Heavy- and light-chain substitutions in an antibody Fv against a FeoA-like domain

The target is the ferrous iron transporter FeoA-like domain-containing protein from an unclassified Candidatus Omnitrophota, and the sequence used, which may be one domain of it, is MKKISLVQMKANQRGKIFEIASGSALVARLMSMGIYKGREITKLSHFALRGPVTLKVGRTVMALGHGMASKIIVEIE
The starting design is an antibody Fv with a heavy chain (HC) and a light chain (LC), each numbered sequentially from its first residue: VH: QVQLQESGPGLVKPSETLSLTCTVSGYSITGNAYWNWIRQPFGKGLEWMGYITSSGFVIFNPSLKNRVTISRDTSKNQFSLKLSSVTAADTAVYYCARFDLREVDGYWGQGTTVTVSS VL: DIQMTQSPSSLSASVGDRVTITCRASQDISDILNWYQQKPGKAPKLLIYYADKLQSGVPSRFSGSGSGTDYTFTISSLQPEDIATYFCQQGYSTPETFGGGTKLEIK

The predicted pose of the binder on its target:
Amino acid sequence: MKKISLVQMKANQRGKIFEIASGSALVARLMSMGIYKGREITKLSHFALRGPVTLKVGRTVMALGHGMASKIIVEIE
Amino acid sequence: QVQLQESGPGLVKPSETLSLTCTVSGYSITGNAYWNWIRQPFGKGLEWMGYITSSGFVIFNPSLKNRVTISRDTSKNQFSLKLSSVTAADTAVYYCARFDLREVDGYWGQGTTVTVSS
Amino acid sequence: DIQMTQSPSSLSASVGDRVTITCRASQDISDILNWYQQKPGKAPKLLIYYADKLQSGVPSRFSGSGSGTDYTFTISSLQPEDIATYFCQQGYSTPETFGGGTKLEIK
Repeated sequence: MKKISLVQMKANQRGKIFEIASGSALVARLMSMGIYKGREITKLSHFALRGPVTLKVGRTVMALGHGMASKIIVEIE
Repeated sequence: QVQLQESGPGLVKPSETLSLTCTVSGYSITGNAYWNWIRQPFGKGLEWMGYITSSGFVIFNPSLKNRVTISRDTSKNQFSLKLSSVTAADTAVYYCARFDLREVDGYWGQGTTVTVSS
Repeated sequence: DIQMTQSPSSLSASVGDRVTITCRASQDISDILNWYQQKPGKAPKLLIYYADKLQSGVPSRFSGSGSGTDYTFTISSLQPEDIATYFCQQGYSTPETFGGGTKLEIK
């Protein structure tokens, strides 16, 4: 089991959110979007070097800014 | 109702370790929340010291990290702070606080005063 | 670290006045900003979260606005019970940081 940030994941790679290493209020916002510890996610794409990251969470596709995505630690195989 | 209560010695000698415990009732510390230590010197601003998550993941304020330990005891529903090598500059009111991620409500303990003095 | 520059540090106003307090973050915090009220001897009380959302049970005369790096807290009509120190806090990244506070007094 490897722990990497969401921005470091490869396209179409699956992982489970291990922790969100941000300020507490940003964690709360991410949780309201379905992004929380233990949630399974799939990275879909990453626009340019510091662009948004798109991911699938359950049935929802969403985009996160690079700053937010960099704070999400994911456990991969 | 969720309640947080700080406990520990109110007087600590210089160079010793300050040790505080926050007892949580009405909510499990393994729930979806982040558990914080925050301090406030008298008449001054608030300083975030660090947090521990429900899974035991810890982040410290870099200015304090070599002196700060945050831990938990899930069987007692408690989390704790140790601050080593204290000086008079560490005299403050110490708060524990929960920042709940689904019920946006800031639960703070009442605060406990710790004085560092000979 | 994200610095929070709060102004003014103290403020004196009359009952009924509109009061405005500002916080500037040293970098974009994406509206992840809280406002607290603290009365002497008491823990801080959350008034506003996510820059502009009013906490349950907080009177509607309190409001927040702003985005990016610049945030504003407003009391639309000052009441005697609003005498307190007010703090902003960014909760975007660690270390979480607070503004220096604004001590509000009645003239």
All structures, contacts and binding outcomes described here are computed estimates, not measurements, and would need to be confirmed by experiment.

The first mutant carries the substitution HC Y51V, in the second heavy-chain CDR loop. It is less likely to bind, by the model, than the starting design, which stays the running best. In the starting design, the side chain of HC Y51 hydrogen-bonds to the backbone of target S22, in the loop that leads into the target's first helix. V51 makes no such bond and has only a slight contact with target S24. Nearby, HC F57 loses its contact with target A21. A likely reason is that valine is too small to replace the tyrosine ring.

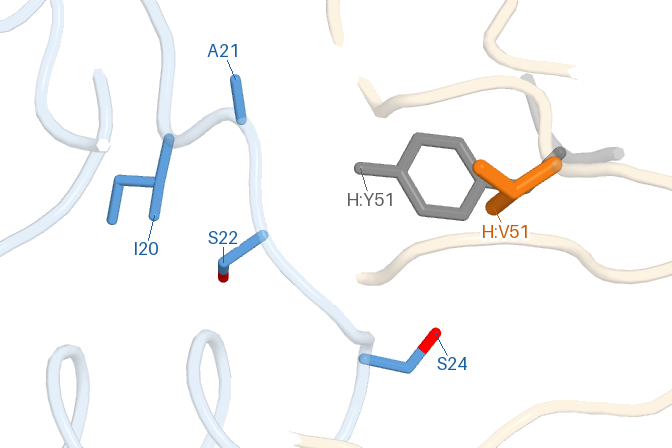
Close-up of HC Y51V with target residues I20, A21, S22 and S24; the old side chain is gray, the new one orange and the target's residues blue. Dashes in these pictures mark polar contacts in a single prediction; the text counts only contacts that most of the models share.

The next mutant has LC S30N, in the first light-chain CDR loop. Predicted binding is essentially unchanged, and the substitution is not carried forward. The backbone of LC S30 hydrogen-bonds to target R29, and the backbone of N30 does the same. The longer asparagine side chain also reaches target M68, while HC F57 again loses target A21. The bond to R29 comes from the backbone, which may be why the change of side chain matters so little.

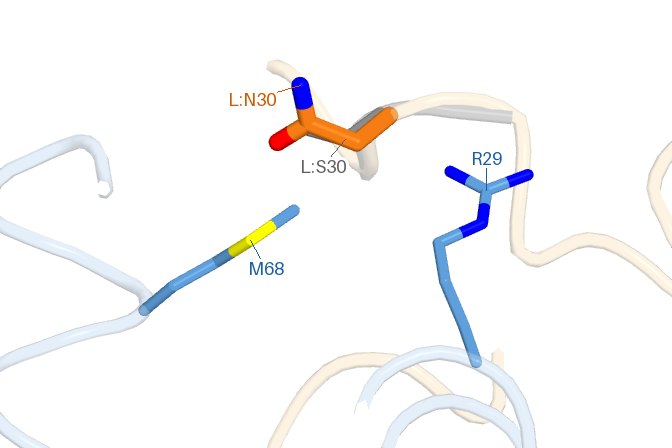
Close-up of LC S30N with target residues R29 and M68.

Two light-chain substitutions come together in the following mutant: I32W in the first CDR loop and S93H in the third. Predicted binding is strongly reduced, and the starting design remains the running best. LC I32 sits against target A25, L26 and R29 on the helix, whereas LC S93 has only light contact with target S22, G23 and K71. Neither new side chain can be placed reliably in the model, so its contacts cannot be described. Both replacements are larger than the originals, and crowding is one possible cause. The pair does not show which substitution does the harm.

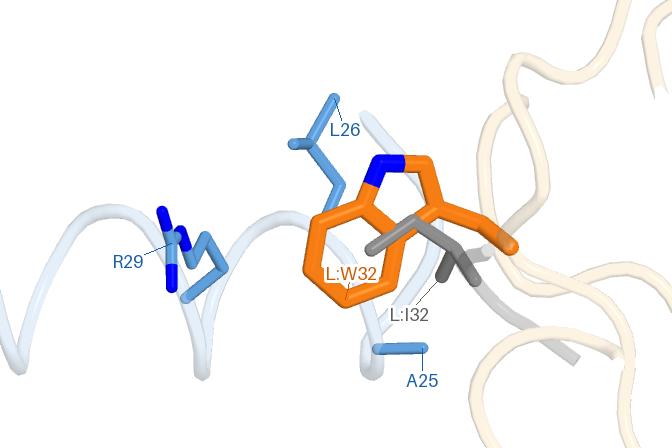
Close-up of LC I32W with target residues A25, L26 and R29.

HC T53L changes another position in the second heavy-chain CDR loop. The mutant is predicted to bind less well than the running best, so threonine is kept. HC T53 hydrogen-bonds to target E19, on a strand, and rests against it. L53 keeps only a faint contact with that residue, and HC F57 once more loses target A21. The plausible reason is polarity: leucine cannot hydrogen-bond through its side chain, so it is a poor partner for a charged glutamate.

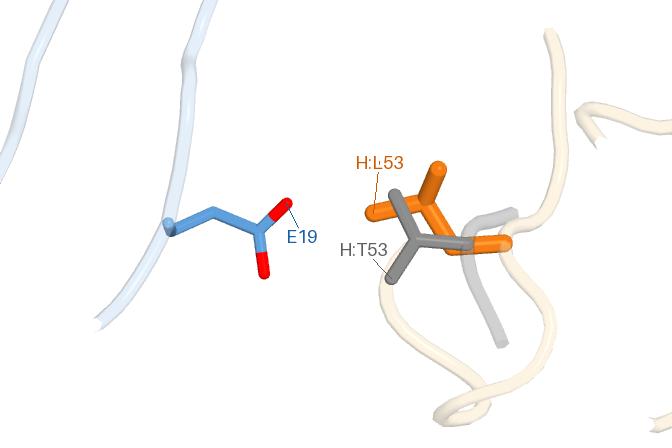
Close-up of HC T53L with target residue E19.

The next mutant combines HC L101F, in the third heavy-chain CDR loop, with LC E96A, in the third light-chain CDR loop. It is far less likely to bind, by the model, and neither substitution is kept. In the running best, HC L101 lies against target V27. LC E96 hydrogen-bonds to both the side chain and the backbone of target S24 and also touches target G23. The positions of F101 and A96 are both uncertain in the model. Alanine cannot make the glutamate's side-chain hydrogen bonds, which may contribute, but the effect of the larger ring at 101 cannot be separated from it.

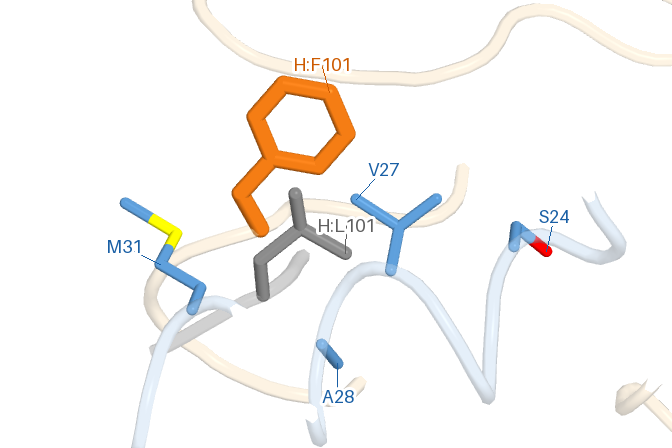
Close-up of HC L101F with target residues S24, V27, A28 and M31.

HC I59F, in the second heavy-chain CDR loop, is next combined with LC T94I, in the third light-chain CDR loop. Predicted binding is improved, and this double mutant becomes the running best. HC I59 touches only target A21, while F59 covers both E19 and A21. LC T94 has slight contact with target S22 and G23, and I94 sits more firmly against S22. Elsewhere, HC Y51 gains contact with target S24, and LC S93 gains a hydrogen bond to target K71. There are losses too: HC Y34 no longer bonds to the backbone of target I20, and HC T53 gives up its hydrogen bond and packing at E19. The gain may come from the added nonpolar surface, but the two substitutions are not tested apart.

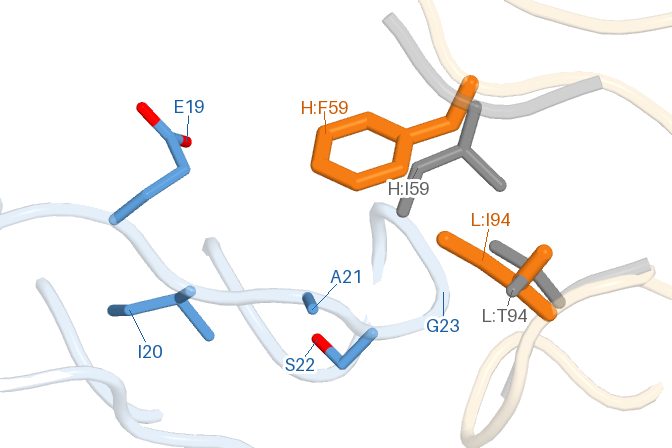
Close-up of HC I59F and LC T94I with target residues E19, I20, A21, S22 and G23.

At the newly changed light-chain position, the next mutant has I94Y. It is predicted to weaken binding greatly, and I94 stays. Y94 reaches target A21 as well as S22, so it touches more of the target than isoleucine does. The listed contacts therefore do not explain the result. Tyrosine is both larger and more polar than isoleucine, and either property may suit this place poorly.

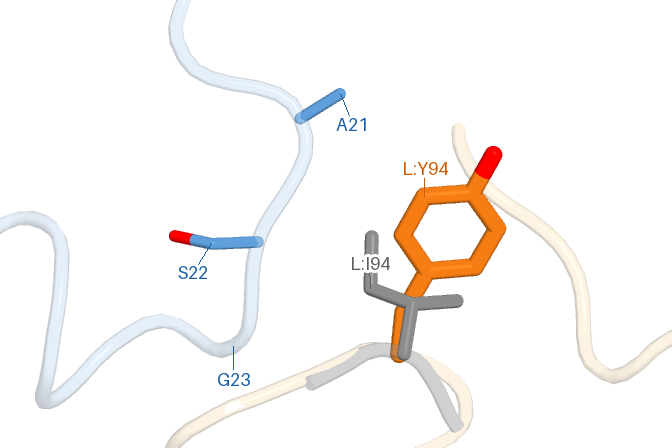
Close-up of LC I94Y with target residues A21, S22 and G23.

LC Y92D is also in the third light-chain CDR loop. By the model, the mutant is much less likely to bind, and the running best does not change. The backbone of LC Y92 pairs with that of target G23, while its side chain covers target L26, M68 and K71 and hydrogen-bonds to the backbone of M68. D92 keeps the pairing with G23 and gains a salt bridge and a backbone hydrogen bond to K71, but it loses L26 and M68. Other contacts shift as well: HC Y34 picks up target E19, while HC F59 loses it, HC L101 loses V27 and LC Y50 loses A25. The new salt bridge apparently does not make up for the lost aromatic surface.

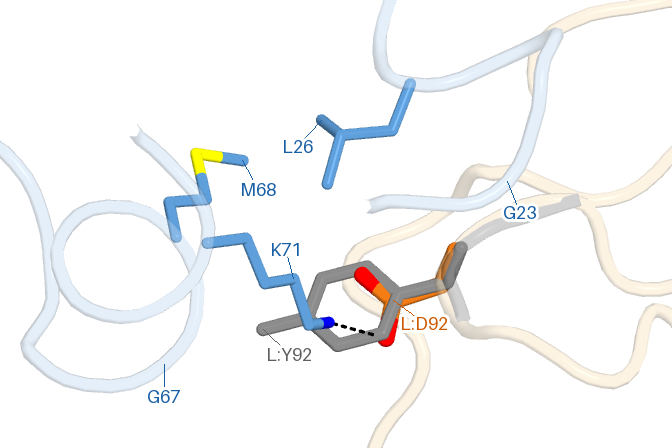
Close-up of LC Y92D with target residues G23, L26, G67, M68 and K71.

The next mutant carries HC Y51F, at the position where valine was tried earlier. Predicted binding is about the same, and tyrosine is retained. Y51 hydrogen-bonds to the backbone of target S22 and lies against target S24, whereas F51 has no hydroxyl and makes only light contact with both. The hydrogen bond therefore appears to add little to the prediction. Set beside the weaker Y51V mutant, this suggests that the aromatic ring matters more.

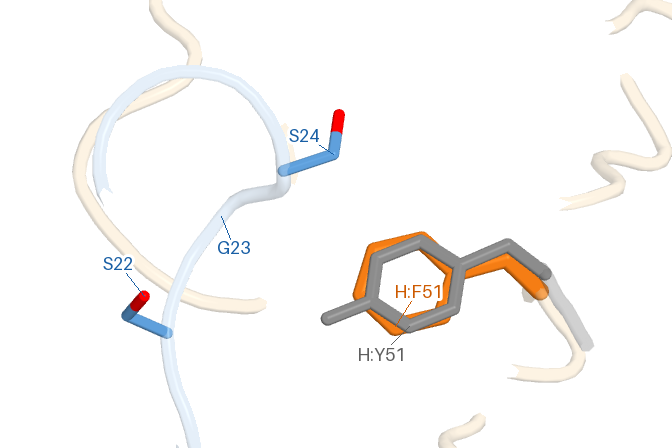
Close-up of HC Y51F with target residues S22, G23 and S24.

HC Y34F, in the first heavy-chain CDR loop, is paired in the next mutant with LC G91K, in the third light-chain CDR loop. Predicted binding falls sharply, and neither substitution is carried forward. F34 holds the same contacts as Y34, with target S24 and V27. K91 keeps the backbone pairing of LC G91 with target A25 and L26, and adds a hydrogen bond to S24 and packing against A25. Elsewhere, HC L101 loses target V27 and LC Y50 loses its bond to the backbone of R29. One possible reading is that a long, charged side chain at 91 disturbs its neighbors, though this pair alone cannot establish that.

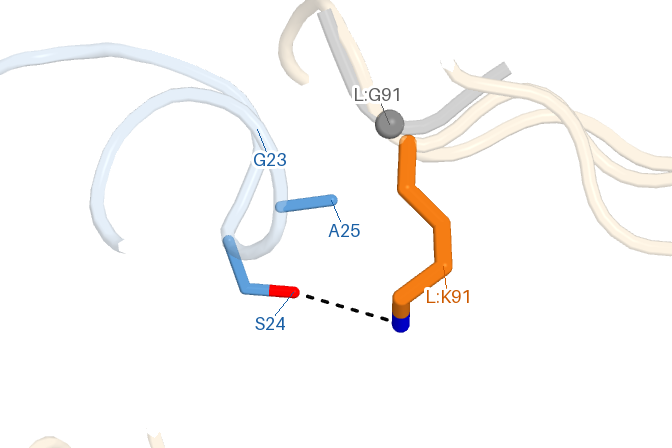
Close-up of LC G91K with target residues G23, S24 and A25.

LC G91F is then tested as a single substitution. This mutant is far less likely to bind, by the model, and glycine remains. The backbone of G91 pairs with that of target A25 and L26, at the start of the helix. F91 has no dependable position in the model, so the fate of that pairing is unknown. Because glycine has no side chain beyond a hydrogen, the likely problem is the sudden addition of a bulky ring.

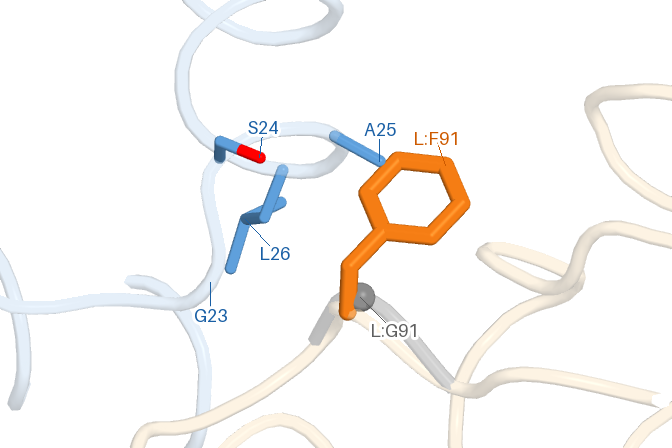
Close-up of LC G91F, laid onto the earlier design's pose, with target residues G23, S24, A25 and L26.

The following mutant joins HC F99M, in the third heavy-chain CDR loop, to LC Y92L. It is predicted to weaken binding greatly, and both aromatic residues are kept. HC F99 lies against target S24 and A25, and LC Y92 covers L26, M68 and K71 while bonding to G23 and M68. Neither M99 nor L92 is placed with confidence. Both substitutions remove an aromatic ring, a loss that may matter at either position or at both. With LC Y92D also far weaker in prediction, position 92 looks sensitive, but the share due to F99M is unknown.

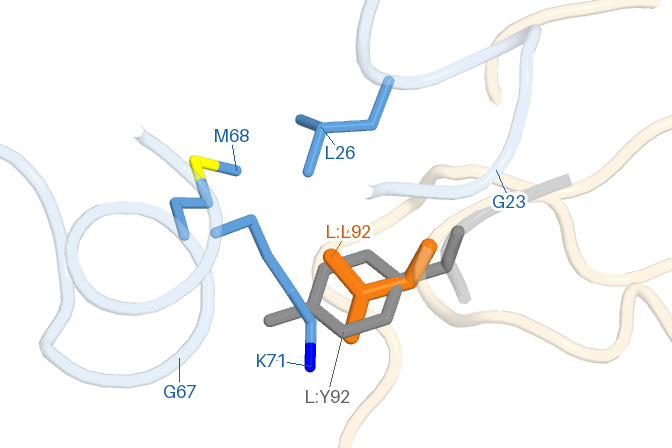
Close-up of LC Y92L with target residues G23, L26, G67, M68 and K71.

HC F59N and LC E96T make up the next double mutant. Predicted binding is greatly reduced, so the running best stands. HC F59 covers target E19 and A21, while LC E96 holds target S24 through hydrogen bonds and touches G23. The model gives no trustworthy position for N59 or T96. Asparagine is smaller and more polar than phenylalanine, and threonine is shorter than glutamate and uncharged. Either change could plausibly cost binding, and the pair leaves their contributions mixed.

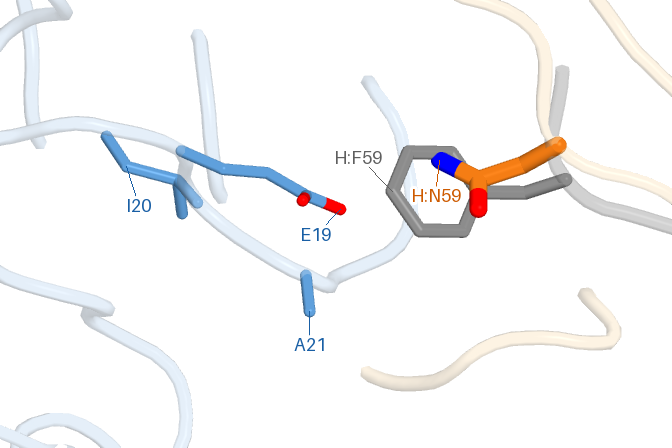
Close-up of HC F59N with target residues E19, I20 and A21.

Two heavy-chain substitutions, Y51T and F99I, are combined next. The mutant is much less likely to bind, by the model, and neither is kept. T51 has no lasting contact with the target, and I99 keeps target S24 but loses A25. Target E19 gains contacts from HC Y34, T53 and S55, yet loses HC F59, and the hydrogen bond from LC S93 to K71 disappears. The loss of two aromatic rings is a reasonable explanation, and the new contacts at E19 evidently do not offset it in the prediction.

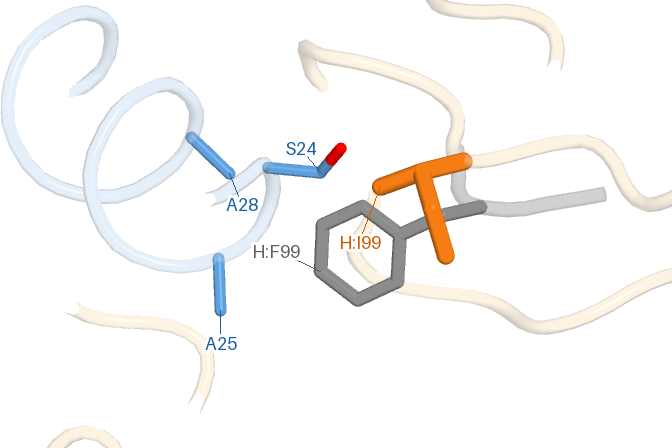
Close-up of HC F99I with target residues S24, A25 and A28.

LC S93T is a small change in the third light-chain CDR loop. Predicted binding is reduced, and serine stays in the running best. S93 hydrogen-bonds to target K71, whereas T93 only grazes S22, G23 and K71. Threonine also carries a hydroxyl, so polarity alone does not account for the lost bond. Its extra bulk may be the cause.

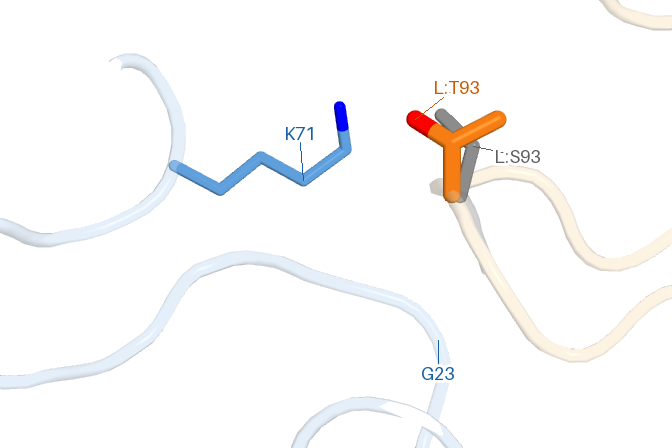
Close-up of LC S93T with target residues G23 and K71.

HC Y34F now appears without a partner. The mutant is predicted to bind less well than the running best, and tyrosine is kept. Both Y34 and F34 lie against target S24 and V27, so the listed contacts give no reason for the drop. The drop is smaller than when the same substitution was joined to LC G91K, which suggests that the lysine did further harm there.

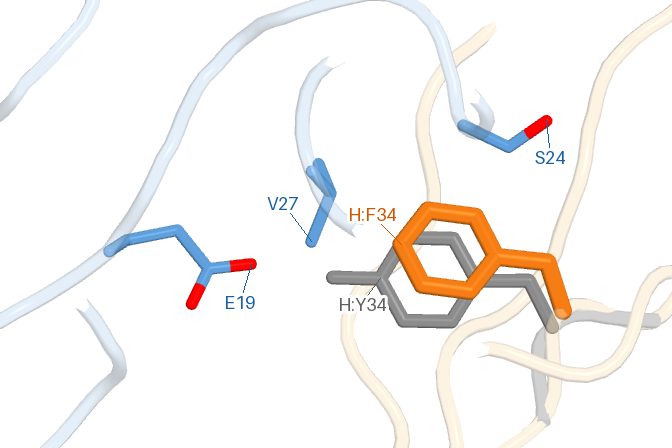
Close-up of HC Y34F with target residues E19, S24 and V27.

HC L101F returns in the next mutant, this time with LC G91I. Predicted binding is again strongly reduced, and the running best is unchanged. In this design HC L101 lies against target V27, A28 and M31, a nonpolar stretch of the helix, and LC G91 provides its backbone pairing with A25 and L26. Neither F101 nor I91 can be positioned reliably. Added bulk at either place may be responsible. Since LC G91F is also far weaker in prediction, the result could come largely from position 91, and L101F remains unresolved.

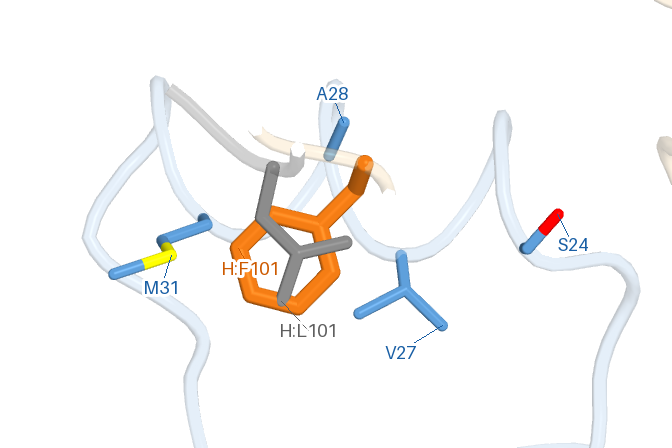
Close-up of HC L101F with target residues S24, V27, A28 and M31.

HC Y34V puts a small aliphatic residue where phenylalanine was tried. The mutant is more likely to bind, by the model, and becomes the running best. V34 gives up the tyrosine's contact with target V27 and keeps only a slight one with S24. LC I94 gains target A21, while LC S93 loses its hydrogen bond to K71. These contacts do not clearly explain the improvement. Loss of the hydroxyl cannot be the whole reason, because phenylalanine lacks it too and is predicted to be worse, so the smaller size of valine may be what helps.

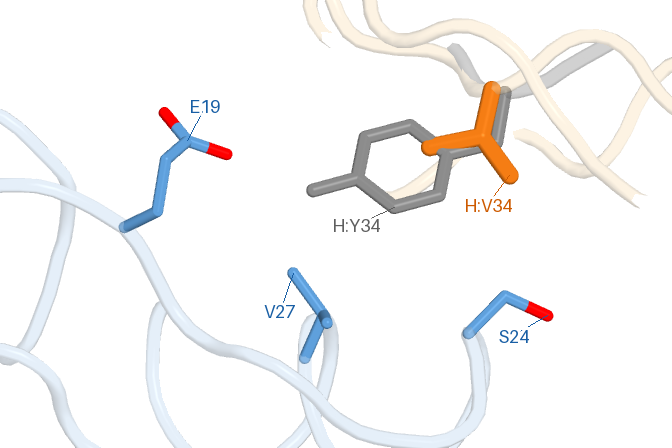
Close-up of HC Y34V with target residues E19, S24 and V27.

The overall best design is therefore the one carrying HC Y34V, HC I59F and LC T94I, and it is predicted to be far more likely to bind than the starting design. Its sequence is VH: QVQLQESGPGLVKPSETLSLTCTVSGYSITGNAVWNWIRQPFGKGLEWMGYITSSGFVFFNPSLKNRVTISRDTSKNQFSLKLSSVTAADTAVYYCARFDLREVDGYWGQGTTVTVSS VL: DIQMTQSPSSLSASVGDRVTITCRASQDISDILNWYQQKPGKAPKLLIYYADKLQSGVPSRFSGSGSGTDYTFTISSLQPEDIATYFCQQGYSIPETFGGGTKLEIK

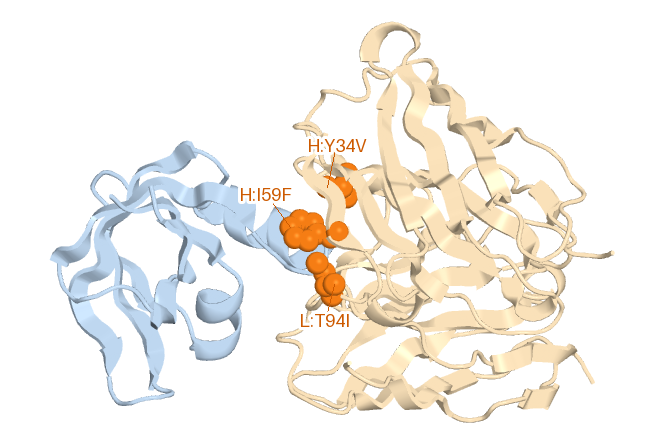
The whole final complex, with the target in pale blue, the binder in pale orange and the side chains that differ from the start as orange spheres.

The predictions favor a binder that grips the start of the target's first helix, and the loop before it, with mostly nonpolar and aromatic side chains. On the light chain, position 92 calls for tyrosine, which covers target L26, M68 and K71; aspartate there is much worse in prediction despite its salt bridge. Position 91 favors glycine: phenylalanine alone is strongly disfavored, and the lysine and isoleucine mutants, each tested with a second substitution, agree. Position 94 suits isoleucine and not tyrosine, although the step from threonine to isoleucine was only seen together with HC I59F. Position 93 prefers serine to threonine, but its bond to K71 is not essential, since the best design lacks it. Position 30 tolerates asparagine.

On the heavy chain, position 51 favors an aromatic residue, with tyrosine and phenylalanine about equal and valine worse. Position 59 probably favors phenylalanine, against target E19 and A21, though it was never tested alone. Position 34 favors valine over both tyrosine and phenylalanine, for reasons the contacts leave open. Position 53 favored threonine over leucine in the starting design, yet its contact with E19 was lost in a design predicted to be better.

Some advice is less certain. HC F99, HC L101, LC I32 and LC E96 all touch the target in the best design, and every mutant that changes one of them is much worse in prediction, but always with a second substitution present. Keeping them is the cautious choice. HC S55, HC F57 and LC Y50 also make contacts there, but were never varied. What the predictions most clearly advise against is bulk at LC 91, a negative charge at LC 92, and judging a substitution by its number of contacts alone.